Interviewer: The target is the anaerobic benzoate catabolism transcriptional regulator from Terricaulis.

Its sequence is: MAKDQKTDPRAASGADRHIGARIRALRLETGTSQEALAAAIGVSFQQVQKYEKGVNRVAASTLMEIARALGVGVEALYPRESKTGSREIWLDDPQAQDIGAVMGKLNAEGRRLLLQIARSLAADEKLRIKDRK

The starting nanobody is: QVQLVESGGGLVQAGGSLRLSCAASGFLDNILAMAWYRQAPGKEREWVAAILIFNGRTRYADSVKGRFTISRDNAKNTVYLQMNSLKPEDTAVYYCNVVQRGPNGIIYPYWGQGTQVTVSA

Co-folded model of the target and the binder:
Amino acid sequence: MAKDQKTDPRAASGADRHIGARIRALRLETGTSQEALAAAIGVSFQQVQKYEKGVNRVAASTLMEIARALGVGVEALYPRESKTGSREIWLDDPQAQDIGAVMGKLNAEGRRLLLQIARSLAADEKLRIKDRK
Amino acid sequence: QVQLVESGGGLVQAGGSLRLSCAASGFLDNILAMAWYRQAPGKEREWVAAILIFNGRTRYADSVKGRFTISRDNAKNTVYLQMNSLKPEDTAVYYCNVVQRGPNGIIYPYWGQGTQVTVSA
Repeated sequence: MAKDQKTDPRAASGADRHIGARIRALRLETGTSQEALAAAIGVSFQQVQKYEKGVNRVAASTLMEIARALGVGVEALYPRESKTGSREIWLDDPQAQDIGAVMGKLNAEGRRLLLQIARSLAADEKLRIKDRK
Repeated sequence: QVQLVESGGGLVQAGGSLRLSCAASGFLDNILAMAWYRQAPGKEREWVAAILIFNGRTRYADSVKGRFTISRDNAKNTVYLQMNSLKPEDTAVYYCNVVQRGPNGIIYPYWGQGTQVTVSA
């Protein structure tokens, strides 16, 4: 039987350290103390310290509470895949939601044509969003 | 700003019950949580219980789980702590705490003046 599970949790702790670092970074952007964050999510001050150092895994429900307290979406607390960042902004946009509803009414050929039109619009430099922070 | 007034403290025999109340007034937008802390003589103030406003989640320190219940009356902006099966070690000044997110994103705590709970053997 493997005796290493207590001595080799580092694959899971790598993600936990990233999440903890994100919590700390976002908290510091607002000048919020660890004690104030702890009060906002109903845990001890020491528990917040452990979360930020990645020593304790944070339950998904607690991550949602932390995100709510910090005024961010829960996705800001997770490691980012580069391909997903810009997509999240569009999913919250009412116009993007309207386009999604239109696509829901189209068959596969209609969807391909819509994408072709959208890509043509996105290729026009005058119609592109300016790069932003 | 938020003002907090605690009430309901007093002297009670071990095994008895008390119910603490904390009424919040003032500018109450964006309150994130309401909580109870306590401080016994010669000790640091410790967290006891909290209720999160947006989802109603309650949490308790291990020393009070099963004996204390935090609840809230939305209409009155009042939080309660029902304390059952009281023990002498529960003797402390109990403080109400509210945390509010300000327009700049900073989380600000507010504290009441405290109410004494004394549990005799």

Designer: All structures and binding outcomes here are computed rather than measured.

Interviewer: With residues numbered sequentially along each chain, the first step is Arg101Lys/Ile106Gln in the binder's CDR3. What happens?

Designer: Arg101 hydrogen-bonds to the backbone of target Arg68 and Ala69, while Ile106 grazes target Thr30 and Thr32. The pair is predicted to be tolerated, without a gain, so it is not kept. Lysine retains the bond to Ala69, and glutamine stays at the fringe of the interface.

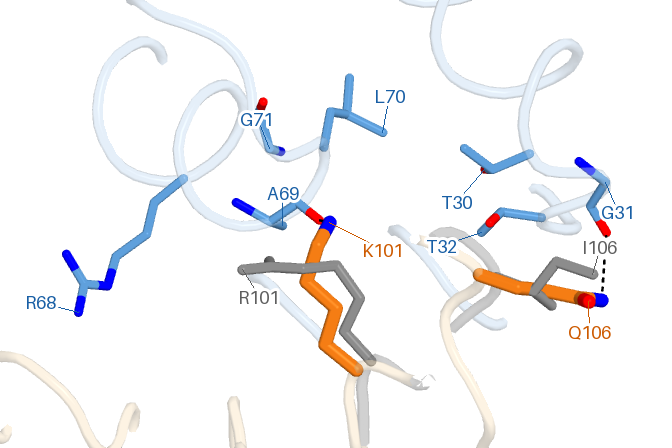
Arg101Lys/Ile106Gln near target Thr30, Thr32, Arg68 and Ala69, with old side chains gray, new ones orange and target residues blue. The close-ups each come from a single predicted structure, whose polar contacts are dashed; only those that persist from model to model count as bonds in the text.

Interviewer: What about Leu32Ile/Arg59Gln?

Designer: Leu32, in CDR1, rests against target Ala40 and Ala69. Arg59, in CDR2, lies against target Gly42 and Val43, hydrogen-bonds to Thr62 and the Ile41 backbone, and forms a salt bridge with Glu65. Predicted affinity decreases sharply, and no reliable binding arrangement emerges. Shorter, neutral glutamine cannot form that salt bridge, a plausible cause, though neither change is isolated.

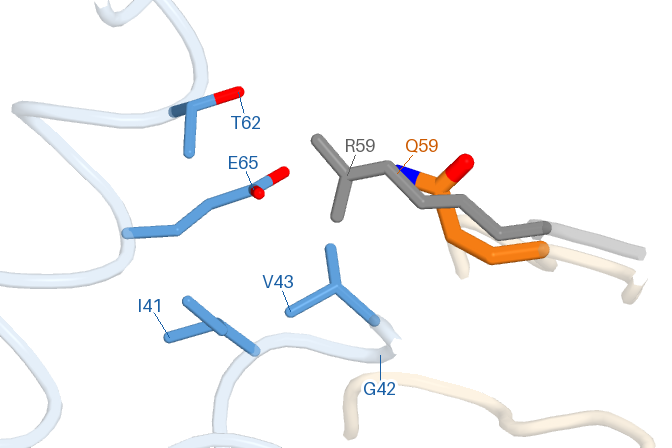
Arg59Gln beside target Ile41, Gly42, Val43, Thr62 and Glu65.

Interviewer: How does Ala50Tyr fare in CDR2?

Designer: Ala50 sits against Gly42 in a target loop. The change is predicted to diminish binding. Tyrosine contacts target Ile41 and Gly42 and takes over the Ile41 backbone bond from binder Arg59, which switches to Gly42. The binder's framework Trp47 loses target Gly42 and Val43, so the large ring probably crowds its neighbours.

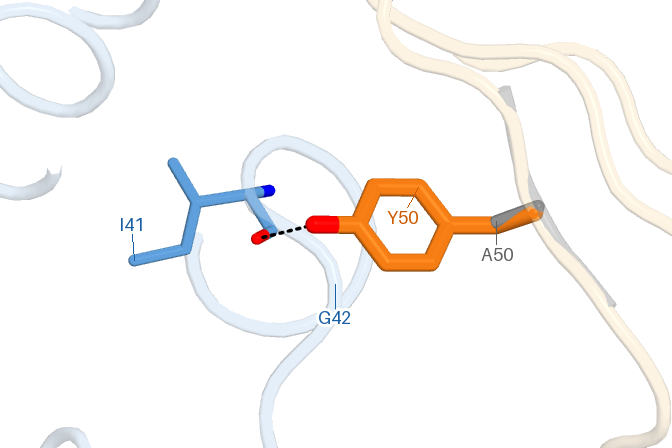
Ala50Tyr at target Ile41 and Gly42, with the old binder laid onto the new pose.

Interviewer: And Leu52Met/Arg57Phe, also in CDR2?

Designer: Leu52 touches target Ile41 and Glu65, while Arg57 hydrogen-bonds to target Ser61 and pairs with the charge of Glu65. This step is predicted to be damaging. Methionine keeps only Ile41, and phenylalanine finds no lasting partner. Losing the polar links to that helix may be responsible, but methionine could contribute.

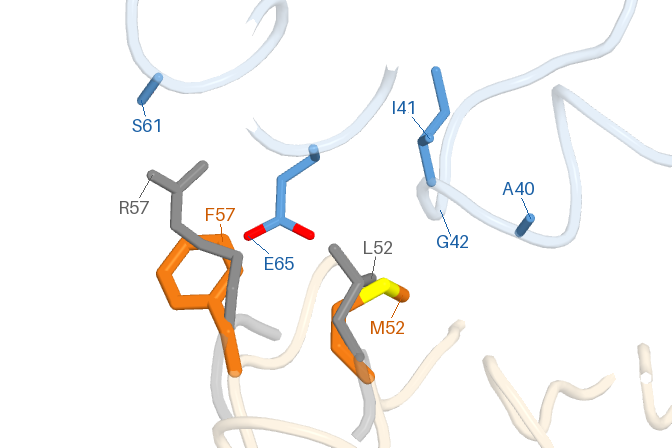
Leu52Met/Arg57Phe with target Ile41, Ser61 and Glu65.

Interviewer: What comes of Leu52Phe/Ile107Tyr?

Designer: Leu52 lies against target Ile41 and Glu65. Ile107, in CDR3, nestles among target Thr32, Ala36, Ala40 and Ala69, and its backbone hydrogen-bonds to Thr32. The pair is predicted to diminish binding greatly. The binder cannot be placed with confidence, so its new contacts are unknown. One or both rings may be too bulky for these sites.

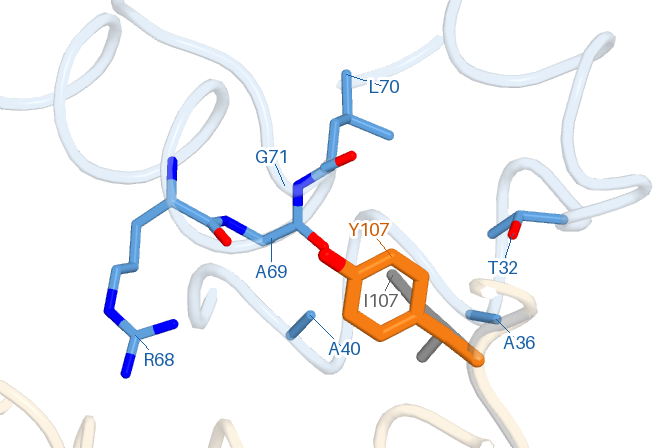
Ile107Tyr, laid onto the earlier design's pose, near target Thr32, Ala36, Ala40 and Ala69.

Interviewer: What does Asn104Asp/Gly105Phe do in CDR3?

Designer: Both original residues skim target Thr30, and Gly105 also skims Thr32. Predicted affinity is essentially unchanged, and the starting nanobody remains the best design so far. Aspartate makes no stable contact, and phenylalanine only brushes the same threonines. These positions seem too peripheral for the added charge and bulk to matter.

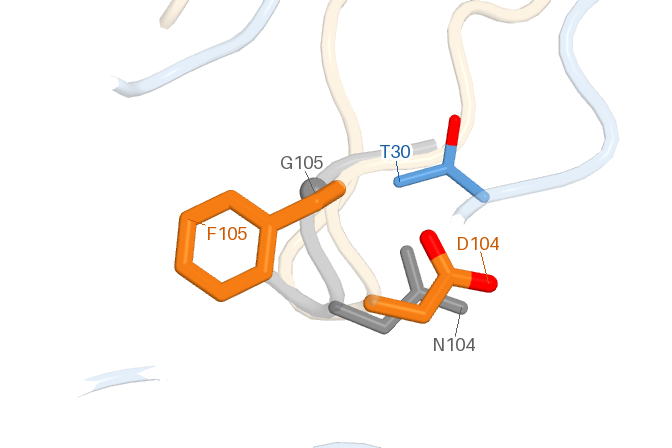
Asn104Asp/Gly105Phe near target Thr30, with the old binder laid onto the new pose.

Interviewer: And Ile107Val alone?

Designer: Ile107 spans target Thr32, Ala36, Ala40 and Ala69. With valine, predicted affinity decreases. The backbone bond and the contacts with Thr32 and Ala36 survive, but those with Ala40 and Ala69 go. Valine is a carbon smaller and probably buries less of this nonpolar surface.

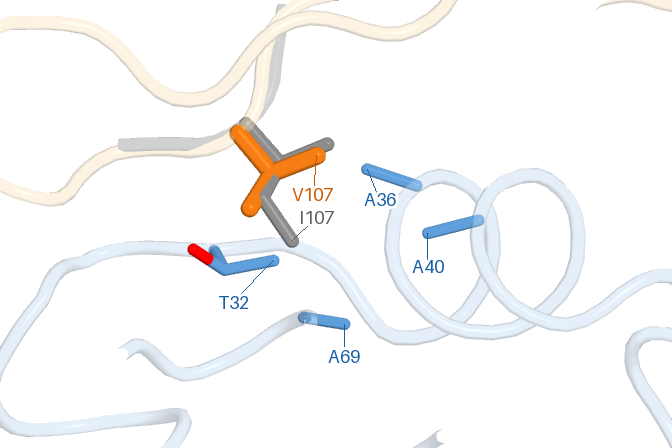
Ile107Val among target Thr32, Ala36, Ala40 and Ala69.

Interviewer: How about Phe54Met/Ile107Thr?

Designer: Phe54, in CDR2, leans on target Glu65 and Arg68, and Ile107 covers the target's alanine-rich patch. The combination is predicted to be severely damaging, leaving no trustworthy model of the complex. Threonine is about as small as valine and also polar, which likely suits the patch poorly. The cost of removing the Phe54 ring cannot be separated out.

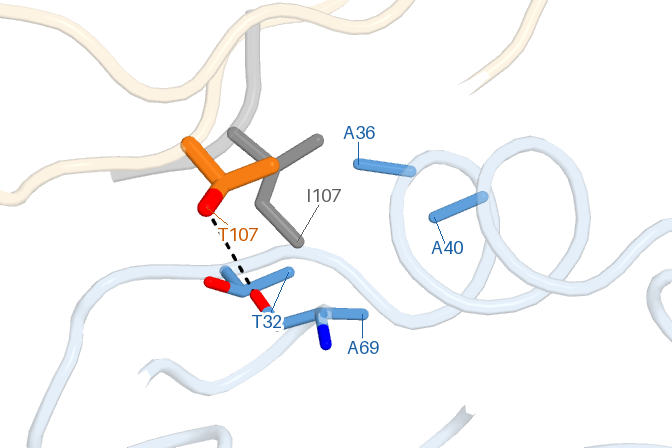
Ile107Thr beside target Thr32, Ala36, Ala40 and Ala69.

Interviewer: What happens with Leu52Gly?

Designer: Leu52 bridges target Ile41 and Glu65, on separate helices. This single change is predicted to diminish binding drastically, and the binder has no dependable placement. Removing the side chain probably leaves a hole in the interface, and glycine may also loosen CDR2.

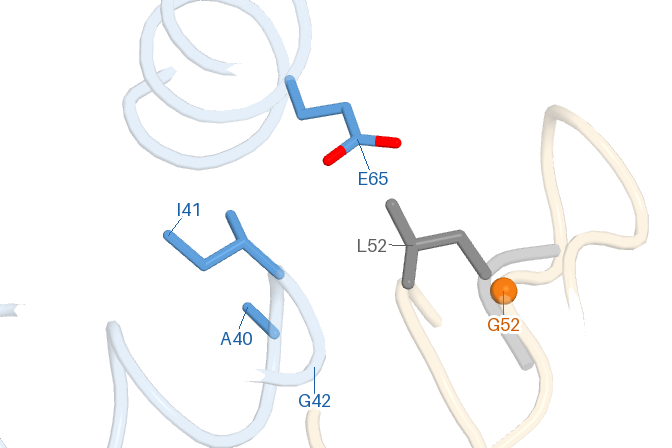
Leu52Gly with target Ala40, Ile41, Gly42 and Glu65.

Interviewer: Where does Arg101Tyr/Ile106Leu lead?

Designer: Arg101 bonds to the target backbone at Arg68 and Ala69, and Ile106 lightly meets target Thr30 and Thr32. Predicted affinity decreases. Tyrosine only grazes the target from Arg68 to Gly71, leucine brushes Thr30, and binder Ile107 loses target Ala40. The ring might nudge CDR3 out of position, although either change could be involved.

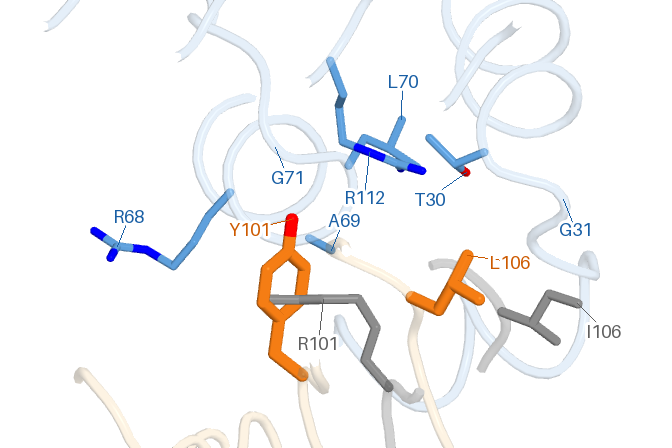
Arg101Tyr/Ile106Leu near target Thr30, Gly31 and Arg68 through Gly71.

Interviewer: What about Leu52Ala/Arg59His?

Designer: Both original residues engage target Ile41 and Glu65, with Arg59 also reaching Gly42, Val43 and Thr62. The step is predicted to be highly damaging, and no credible complex is available to inspect. Alanine presumably underfills the leucine's space, while histidine lacks arginine's reach and dependable positive charge.

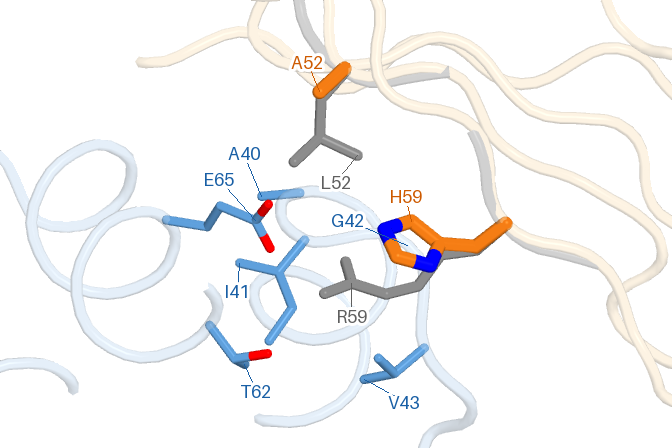
Leu52Ala/Arg59His, laid onto the earlier design's pose, near target Ile41, Gly42, Val43, Thr62 and Glu65.

Interviewer: How does Arg101Gly turn out?

Designer: It removes the side chain that bonds to the backbone of target Arg68 and Ala69. The change is predicted to be tolerated, though it is not carried forward. Glycine has no persistent contact, and binder Leu32 slips off target Ala40. The arginine's bonds apparently add little, so their loss alone is unlikely to explain the result with Arg101Tyr/Ile106Leu.

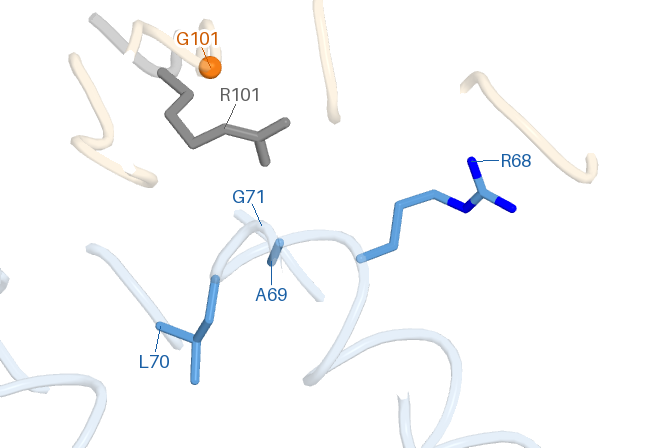
Arg101Gly beside target Arg68, Ala69, Leu70 and Gly71.

Interviewer: And Leu32Ile/Leu52Ile?

Designer: Leu32 meets target Ala40 and Ala69, and Leu52 meets target Ile41 and Glu65. Predicted affinity stays about level, so the starting design stands. Ile32 keeps only Ala40, while Ile52 keeps the leucine's partners, suggesting that an aliphatic side chain of the same size suffices. This also points to Arg59Gln as the likelier problem in Leu32Ile/Arg59Gln.

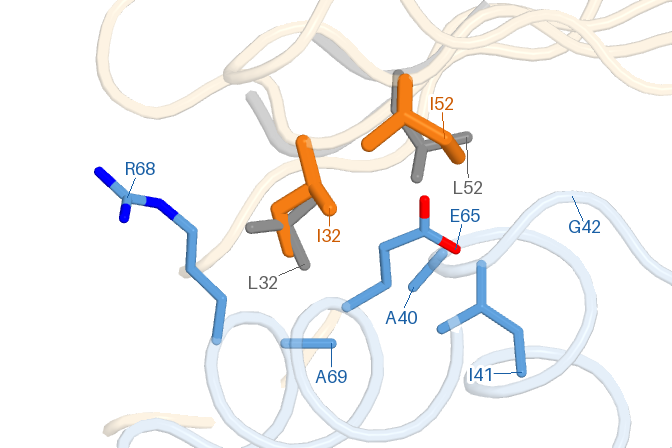
Leu32Ile/Leu52Ile with target Ala40, Ile41, Glu65 and Ala69.

Interviewer: What comes of Ile107Leu/Pro109Gln?

Designer: Ile107 covers target Thr32, Ala36, Ala40 and Ala69, whereas Pro109, further along CDR3, has no regular partner. The pair is predicted to boost binding and gives the new best design so far. Leu107 contacts just Thr32 and Ala36, without the backbone bond, and Gln109 brushes target Glu35, Ala36 and Ala39. Binder Leu32 loses target Ala40. These contacts do not explain the gain, though replacing proline may let the loop settle differently.

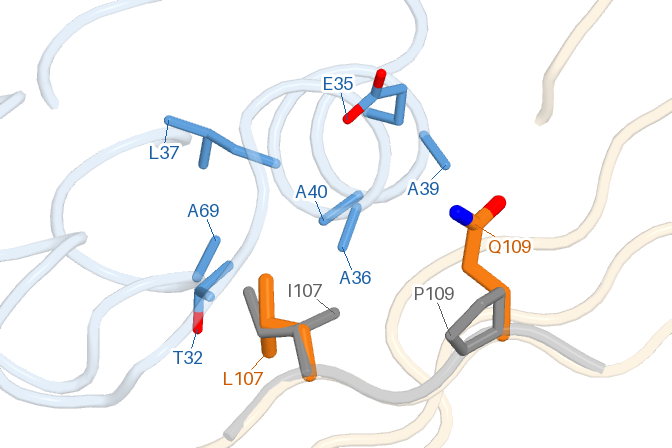
Ile107Leu/Pro109Gln near target Thr32, Glu35, Ala36, Ala39, Ala40 and Ala69.

Interviewer: On that design, what does Arg101Lys/Leu107Arg do?

Designer: Here Arg101 bonds to the backbone of target Arg68, and Leu107 rests on target Thr32 and Ala36. Predicted affinity decreases steeply, with no convincing bound arrangement, and the pair is dropped. Since Lys101 appears tolerated in the first step, the likelier cause is Arg107, which brings a charge to a largely nonpolar patch.

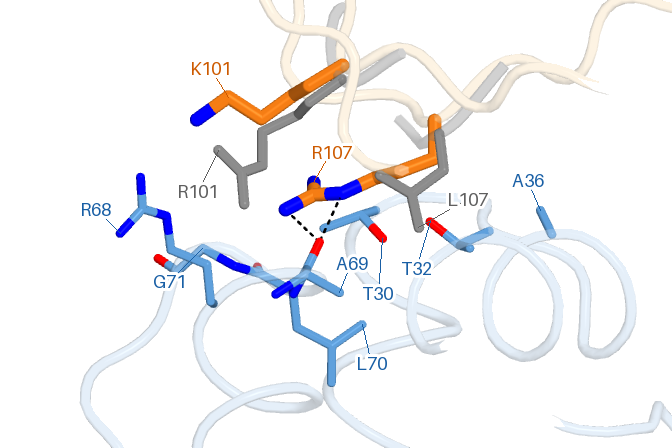
Arg101Lys/Leu107Arg near target Thr32, Ala36, Arg68 and Ala69.

Interviewer: How about Arg101Ser/Ile106Arg?

Designer: Arg101 holds the backbone of target Arg68, and Ile106 just reaches target Thr30. This step is predicted to be advantageous, and both changes are carried forward. Serine has no stable contact, but Arg106 lies along target Thr30 and Gly31 and hydrogen-bonds to the Gly31 backbone. Binder Leu107 gains a backbone bond to target Thr32 and contact with Leu37. CDR3 seems better seated on this target loop, though neither change can take sole credit.

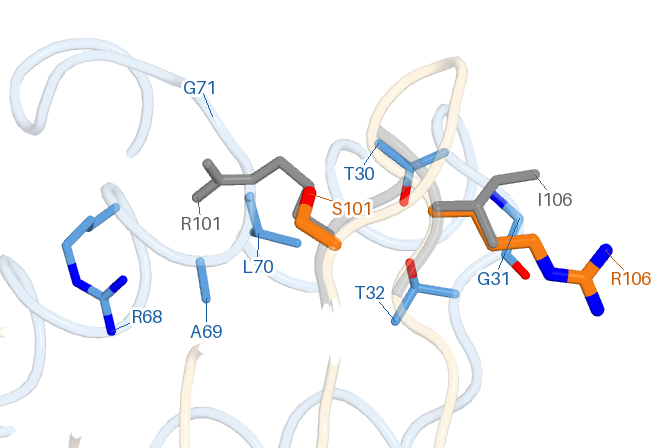
Arg101Ser/Ile106Arg with target Thr30, Gly31, Thr32, Arg68 and Ala69.

Interviewer: What happens with Val99Ala?

Designer: Val99, in CDR3, sits against Ala39 and Ala40 on a target helix. Predicted affinity increases, and the change is kept. Alanine holds the same partners, while binder Leu32 regains target Ala40 and binder Arg59 loses contact with target Gly42. The smaller side chain may let the helix fit more closely against the binder.

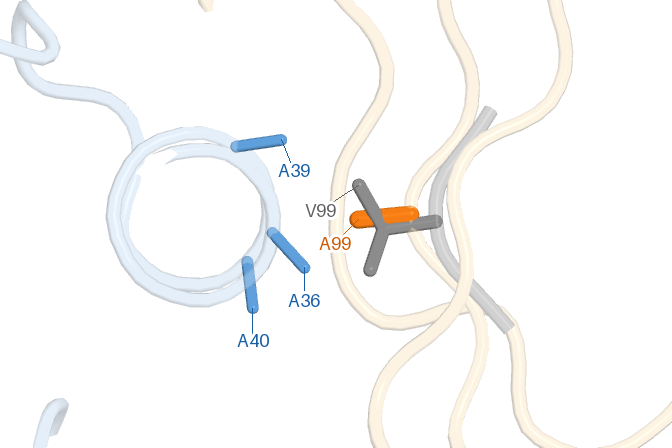
Val99Ala beside target Ala36, Ala39 and Ala40.

Interviewer: Which design is best overall?

Designer: The one carrying Val99Ala/Arg101Ser/Ile106Arg/Ile107Leu/Pro109Gln. Its predicted binding is far better than the starting nanobody's, and its interface is modelled with confidence.

Its sequence is: QVQLVESGGGLVQAGGSLRLSCAASGFLDNILAMAWYRQAPGKEREWVAAILIFNGRTRYADSVKGRFTISRDNAKNTVYLQMNSLKPEDTAVYYCNVAQSGPNGRLYQYWGQGTQVTVSA

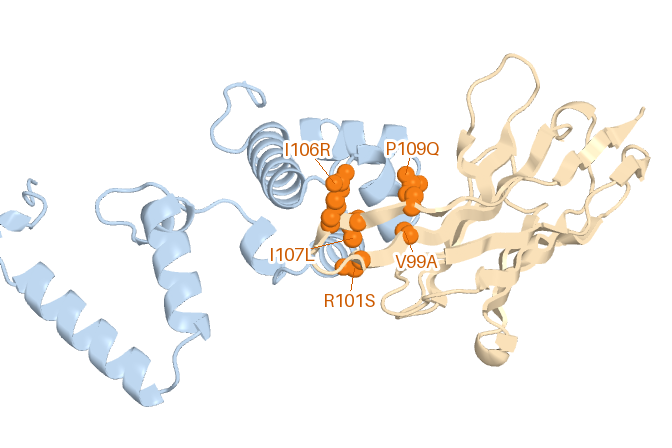
The whole final complex, with the target pale blue, the binder pale orange and side chains that differ from the start as orange spheres.

Interviewer: What does this target want from a binder?

Designer: Around target Ile41 and Glu65, the predictions favor keeping CDR2's chemistry: leucine or isoleucine at binder position 52, and arginines at 57 and 59 for salt bridges and hydrogen bonds, with Phe54 alongside. The evidence for those last three comes only from paired changes. A small residue at binder position 50 appears to leave room for Trp47 against the target's Gly42 loop.

On the target's alanine-rich surface, they favor medium aliphatic side chains at binder positions 32 and 107, and alanine over valine at 99. At the edges, binder Arg106 reaches the target's Gly31 backbone and binder Gln109 lies against target Glu35, Ala36 and Ala39, each favored as part of a pair. Binder position 101 can be small, and 104 and 105 seem to matter little.

The predictions argue against tyrosine at binder position 50 and against shrinking 52 or 107. With less certainty about the individual changes, they also disfavor rings at 52, 101 or 107, polar or charged residues at 107, and giving up the arginines that face target Glu65.